Interviewer: A catalytic cysteine marks this site on Prp, the ribosomal processing cysteine protease of Bacillota.

The target sequence is: MIKITIFKDRNGYIERYKVSGHAGYGIKGKDIVCAAVSALAQTTLISLVEVCDLPENKIDYVLDEEKGVLDVTLSKTIDISIRTKTEIVLKTLEVGIKSILEGYPEYITLKYREV

The starting minibinder, 63 residues long, is: DNYGYLKEEIFEFAEALKDGDEEEMERVLRKLAEKNPDMALIFSAAYRYFKRNGKFNFLFEAR

How does it sit against that cysteine?

Designer: The binder's tail runs past the cysteine, Prp's C34, while its first and third helices lie against the target's helices. All structures and binding outcomes here are computed predictions, with no experimental measurements behind them.

Interviewer: In that tail, F58 rests against Prp's A35 and S38. What does F58L do to predicted binding?

Designer: Nothing notable, so the starting design remains the current lead. Leucine keeps both contacts and adds Prp's A39, suggesting that this spot needs no aromatic ring.

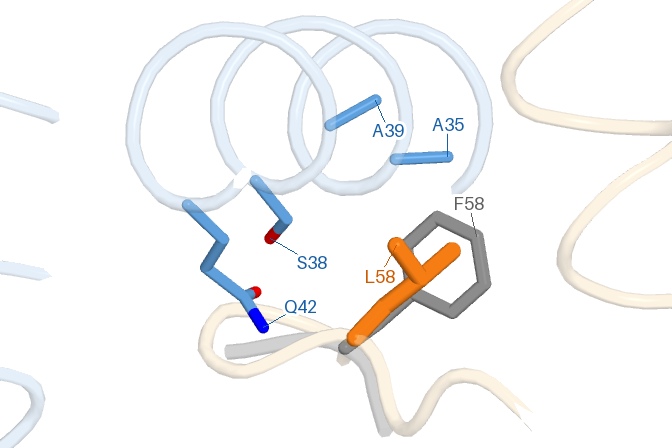
F58L beside Prp's A35, S38, A39 and Q42, with the old side chain gray, the new one orange and target residues blue. In every panel, a dashed line is a polar contact in that particular model; the text counts only contacts that most of the models share.

Interviewer: D38, in the binder's third helix, touches target I88 and T92. With D38V, would the modelled complex be more or less stable?

Designer: About equally stable, and the mutation isn't kept. Valine meets the same residues, apparently gaining little from being hydrophobic.

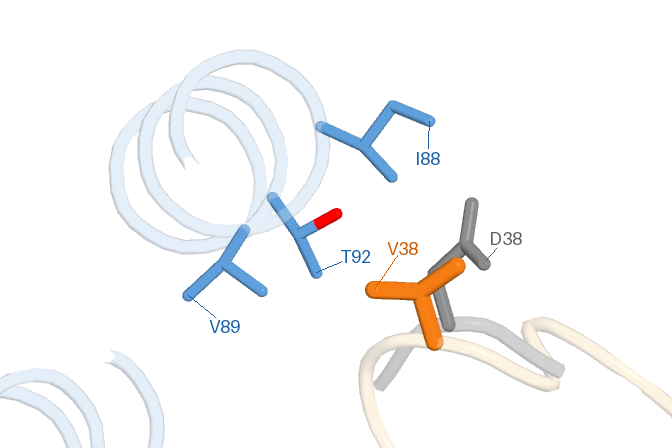
D38V near target I88, V89 and T92.

Interviewer: The binder's loop residue Y3 lies against Prp's V95 and K98, with backbone hydrogen bonds to S99 and E102. In the tail, E61 touches target C34 and has a backbone hydrogen bond to H22. Is Y3D+E61T predicted to bind worse than the current lead?

Designer: No, they're comparable, and the lead stays. Aspartate gives up the tyrosine's contacts and sits near Prp's similarly charged E102, while threonine keeps only the H22 bond. The contacts don't explain why this costs so little.

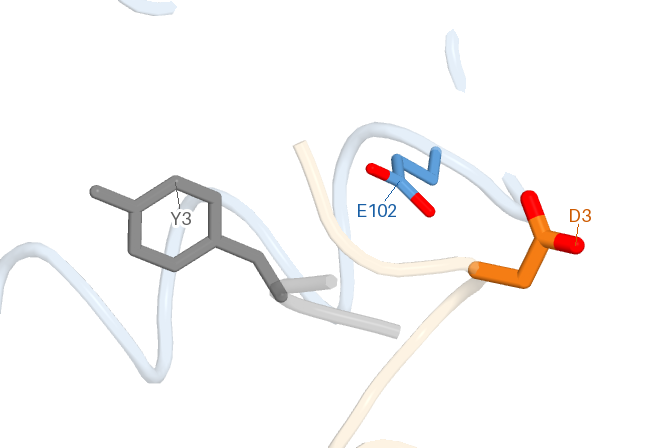
Y3D near target E102, with the old binder overlaid on the new pose.

Interviewer: F43, in the third helix, contacts Prp's A39 and L40. Is F43L a predicted gain, loss or wash?

Designer: A wash, so phenylalanine stays. Leucine reaches only L40, which suggests the A39 contact is dispensable.

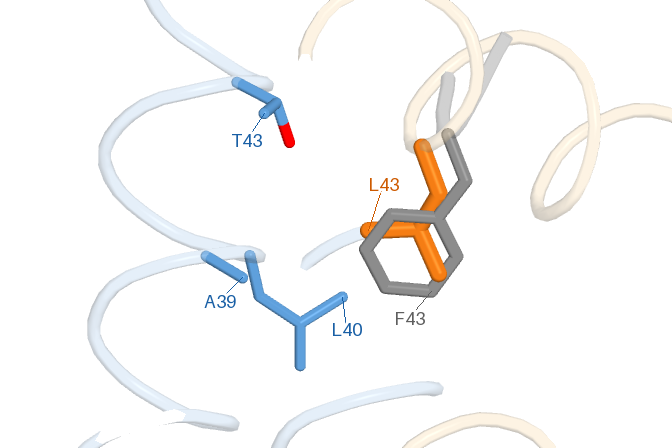
F43L with target A39, L40 and T43.

Interviewer: The binder's loop residue N36 grazes Prp's T92 and V95, and Y49 in its third helix leans on target I46. Does the model have N36D+Y49L holding Prp more firmly than the current lead does?

Designer: No, just as firmly, and neither mutation is retained. D36 finds no steady partner, while L49 still meets I46, apparently an adequate substitute for the ring.

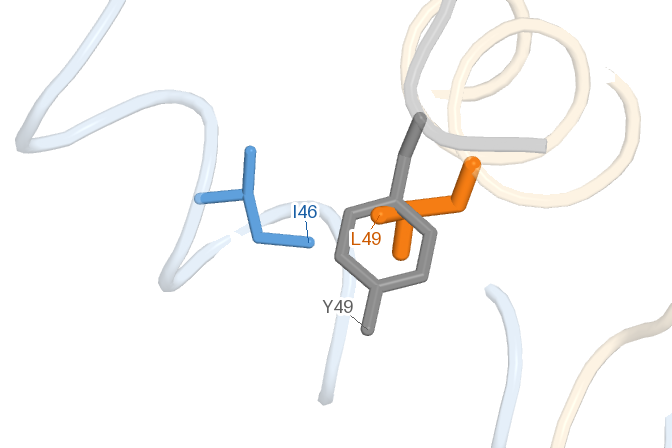
Y49L beside target I46.

Interviewer: G4, in the first helix, has a backbone hydrogen bond to Prp's E102. A45, in the third, only brushes target T43, I46 and S47. What is the expected outcome of G4A+A45V?

Designer: Probably improved binding, and this variant becomes the current lead. V45 settles against T43 and I46, while A4 lightly touches target S99 and E102. Valine may fill space that alanine leaves empty, and replacing glycine may steady the first helix. Since the mutations come together, neither can take the credit alone.

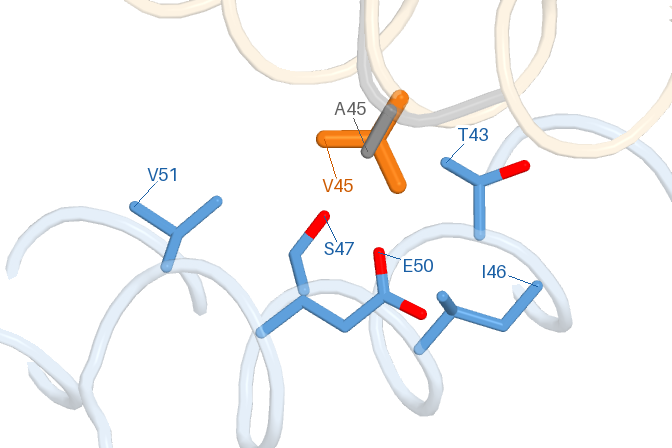
A45V among target T43, I46, S47, E50 and V51.

Interviewer: In this lead, F43 still meets Prp's A39 and L40, and E61 keeps its backbone bond to H22. What does F43L+E61G do to computed binding?

Designer: Binding is predicted to hold steady, and the lead is unchanged. Both new residues make only glancing contact, but the binder's A62 now meets target C34 and A35, which may compensate.

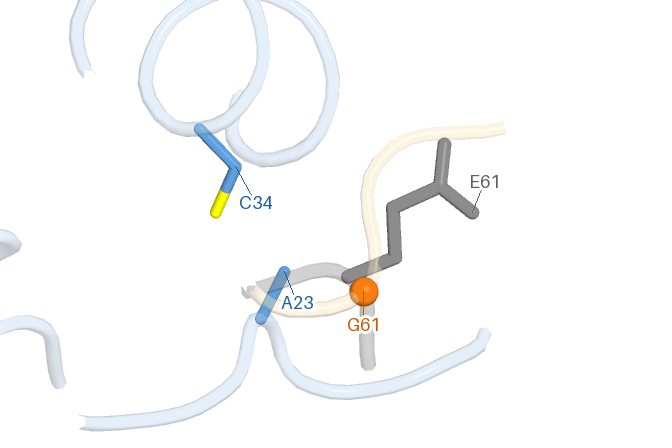
E61G near target A23 and C34.

Interviewer: The tail's F60 sits among Prp's I2, V19, G21, V37, S38, G68 and V69, and bonds backbone to backbone with A23. Binder Y49 touches target I46. Would Y49L+F60S make the modelled complex more or less stable?

Designer: Far less stable, so the variant is dropped. L49 keeps I46, but S60 merely skims target C34, and the salt bridge from binder R52 to target E50 disappears. Since Y49L is tolerated alongside N36D, the likely cause is that a small, polar serine leaves the phenylalanine's largely hydrophobic pocket empty.

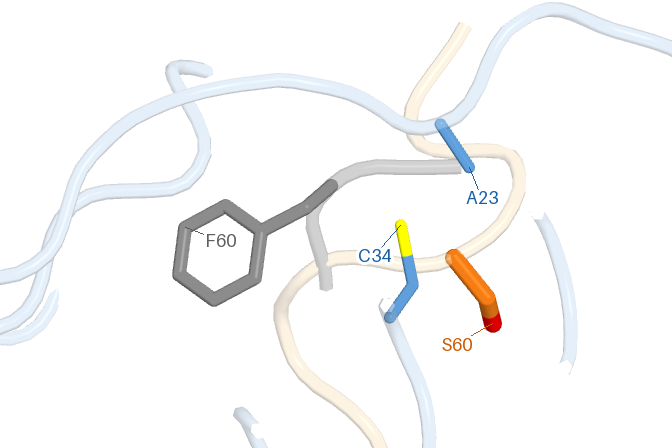
F60S near target A23 and C34, with the old binder overlaid on the new pose.

Interviewer: In the third helix, I42 contacts Prp's T43, V89 and T92, and the binder's A46 also meets T43. Is I42V+A46S predicted to bind worse than the current lead?

Designer: Yes, worse, and it isn't kept. V42 retains T43 and T92 but loses V89, while S46 stays against T43. Shortening the isoleucine may loosen the packing, and partly burying serine's hydroxyl may carry a cost. Either or both could be responsible.

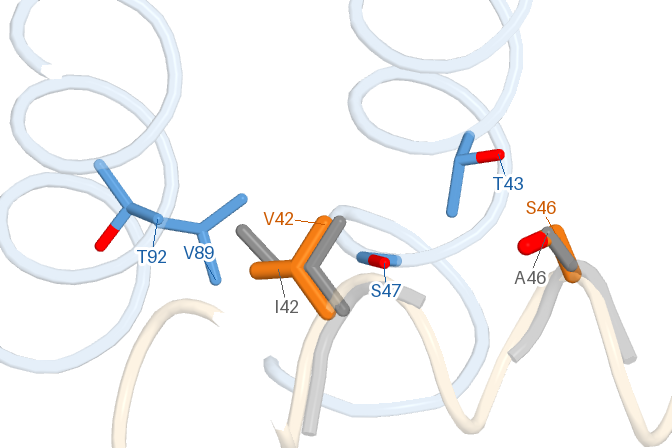
I42V+A46S with target T43, S47, V89 and T92.

Interviewer: Back to binder Y49, resting on Prp's I46. Is Y49W a computed gain, loss or wash?

Designer: A wash, so tyrosine remains. Tryptophan touches the same residue, as leucine does, so extra bulk seems to find nothing more to cover.

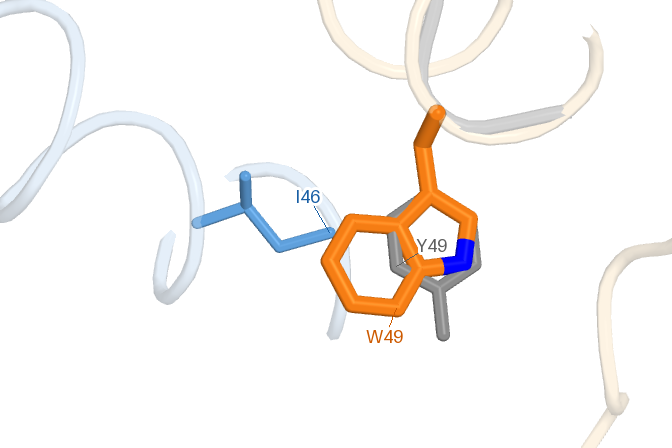
Y49W beside target I46.

Interviewer: K7, in the first helix, touches Prp's G103 and has a backbone hydrogen bond to S99. I'm curious whether K7L is predicted to hold the target more firmly.

Designer: Yes, more firmly, and it joins G4A+A45V in the current lead. Leucine lies against target I100 and Y104, and binder A4 gains a backbone bond to E102, though binder F11 loses I100. This hydrophobic patch probably suits leucine better than a charged, flexible lysine.

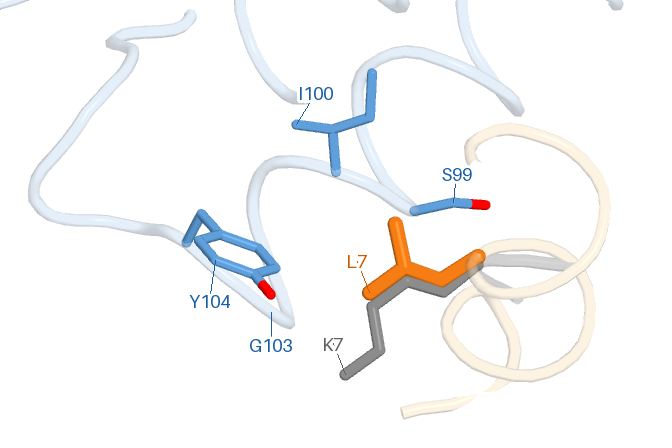
K7L among target S99, I100, G103 and Y104.

Interviewer: Binder A46 sits against Prp's T43, while the tail's E61 bonds to H22 and touches C34. What outcome is expected from A46S+E61G?

Designer: Probably diminished binding, so the lead stands. Serine keeps T43, while glycine loses the bond and only grazes target H22, D31 and C34. E61G is tolerated alongside F43L, whereas both variants containing A46S fall behind. That points to the hydroxyl, though no variant tests it alone.

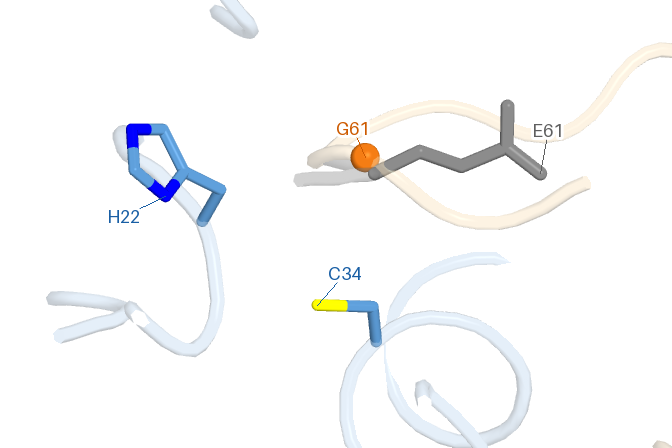
E61G beside target H22 and C34.

Interviewer: Binder Y3 now contacts Prp's V95, K98 and S99, and A14 in the first helix faces target A35 and A36. With Y3E+A14M, would the predicted complex be more or less stable?

Designer: Much less stable, and the pair is discarded. E3 forms a salt bridge with K98 but loses V95 and approaches Prp's negative E102. M14 keeps alanine's contacts and adds target A39, which binder F43 loses. Y3D is tolerated in an earlier pair, so methionine crowding a tight spot is plausible, but the glutamate could also contribute.

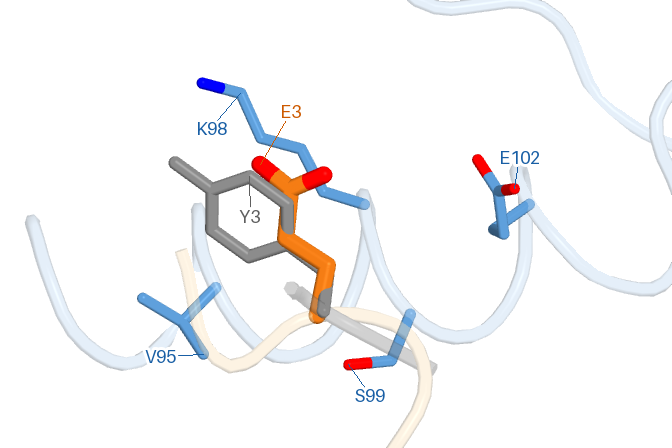
Y3E with target V95, K98, S99 and E102.

Interviewer: F11, in the first helix, touches Prp's I32, V33, A36 and Y104, while the binder's N36 just brushes V95. Is F11L+N36R expected to bind worse than the current lead?

Designer: No, they're comparable, and the lead carries on. Leucine keeps only I32 and Y104, while arginine lies against V95. The effects may cancel, or both may be small.

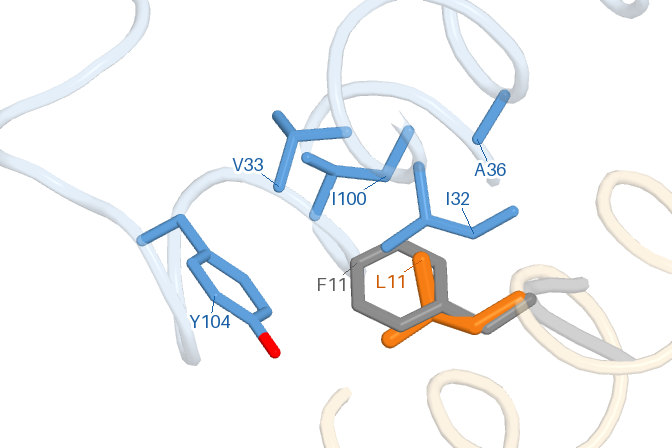
F11L among target I32, V33, A36, I100 and Y104.

Interviewer: Binder V45 meets Prp's T43 and I46, and its neighbor A46 meets T43. Is V45M+A46L a predicted gain, loss or wash?

Designer: A wash, so neither is adopted. Methionine shifts to target S47 and V51. Leucine touches target A39 and T43, with a backbone bond to the latter. Position 46 seems able to take more bulk, which fits polarity being the trouble with serine.

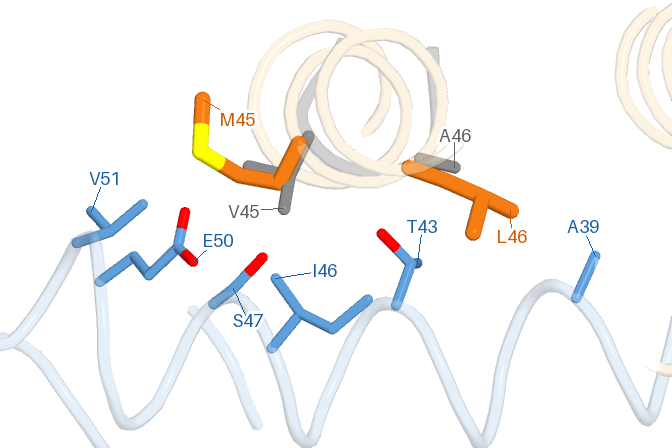
V45M+A46L with target A39, T43, I46, S47, E50 and V51.

Interviewer: At the binder's tip, R63 rests on Prp's H22 and hydrogen bonds to it. Does R63Q leave the target more firmly bound in the model?

Designer: No, just as firmly, and arginine stays. Glutamine preserves both interactions and adds a hydrogen bond to the backbone of target E66. At a chain end, competition from water may make that bond worth little.

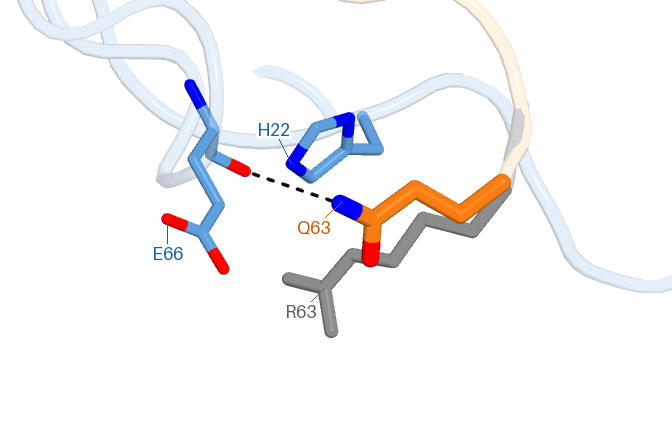
R63Q near target H22 and E66.

Interviewer: Which design comes out best overall?

Designer: The one carrying G4A+K7L+A45V. Its predicted binding is far better than the starting design's, and its interface is modelled with confidence.

Its sequence is: DNYAYLLEEIFEFAEALKDGDEEEMERVLRKLAEKNPDMALIFSVAYRYFKRNGKFNFLFEAR

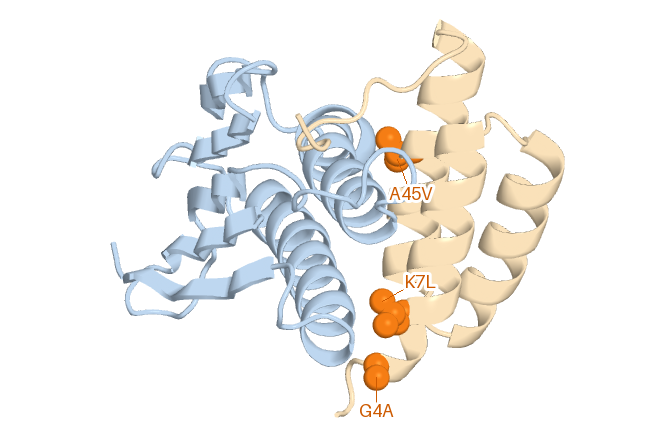
The final complex, with Prp pale blue, the binder pale orange and the side chains changed by G4A+K7L+A45V as orange spheres.

Interviewer: So what does this target want from a binder?

Designer: The predictions favor hydrophobic side chains sized to their surroundings. On the first helix, that means leucine at binder position 7, against Prp's I100 and Y104. Alanine at 4 and valine at 45 are favored as a pair, with the valine covering target T43 and I46. In the tail, F60 appears to be the anchor, filling the pocket lined by Prp's I2, V19 and V37.

They also favor keeping the binder's isoleucine at 42, a nonpolar residue at 46, and tyrosine at 3 together with a small alanine at 14. The changes to avoid are serine at 60 or 46 and the Y3E+A14M combination, though all of that evidence comes from paired mutations. Binder positions 38, 43, 49, 58 and 63 accept the substitutions tried without predicted benefit, so an added contact or a larger side chain is not enough by itself.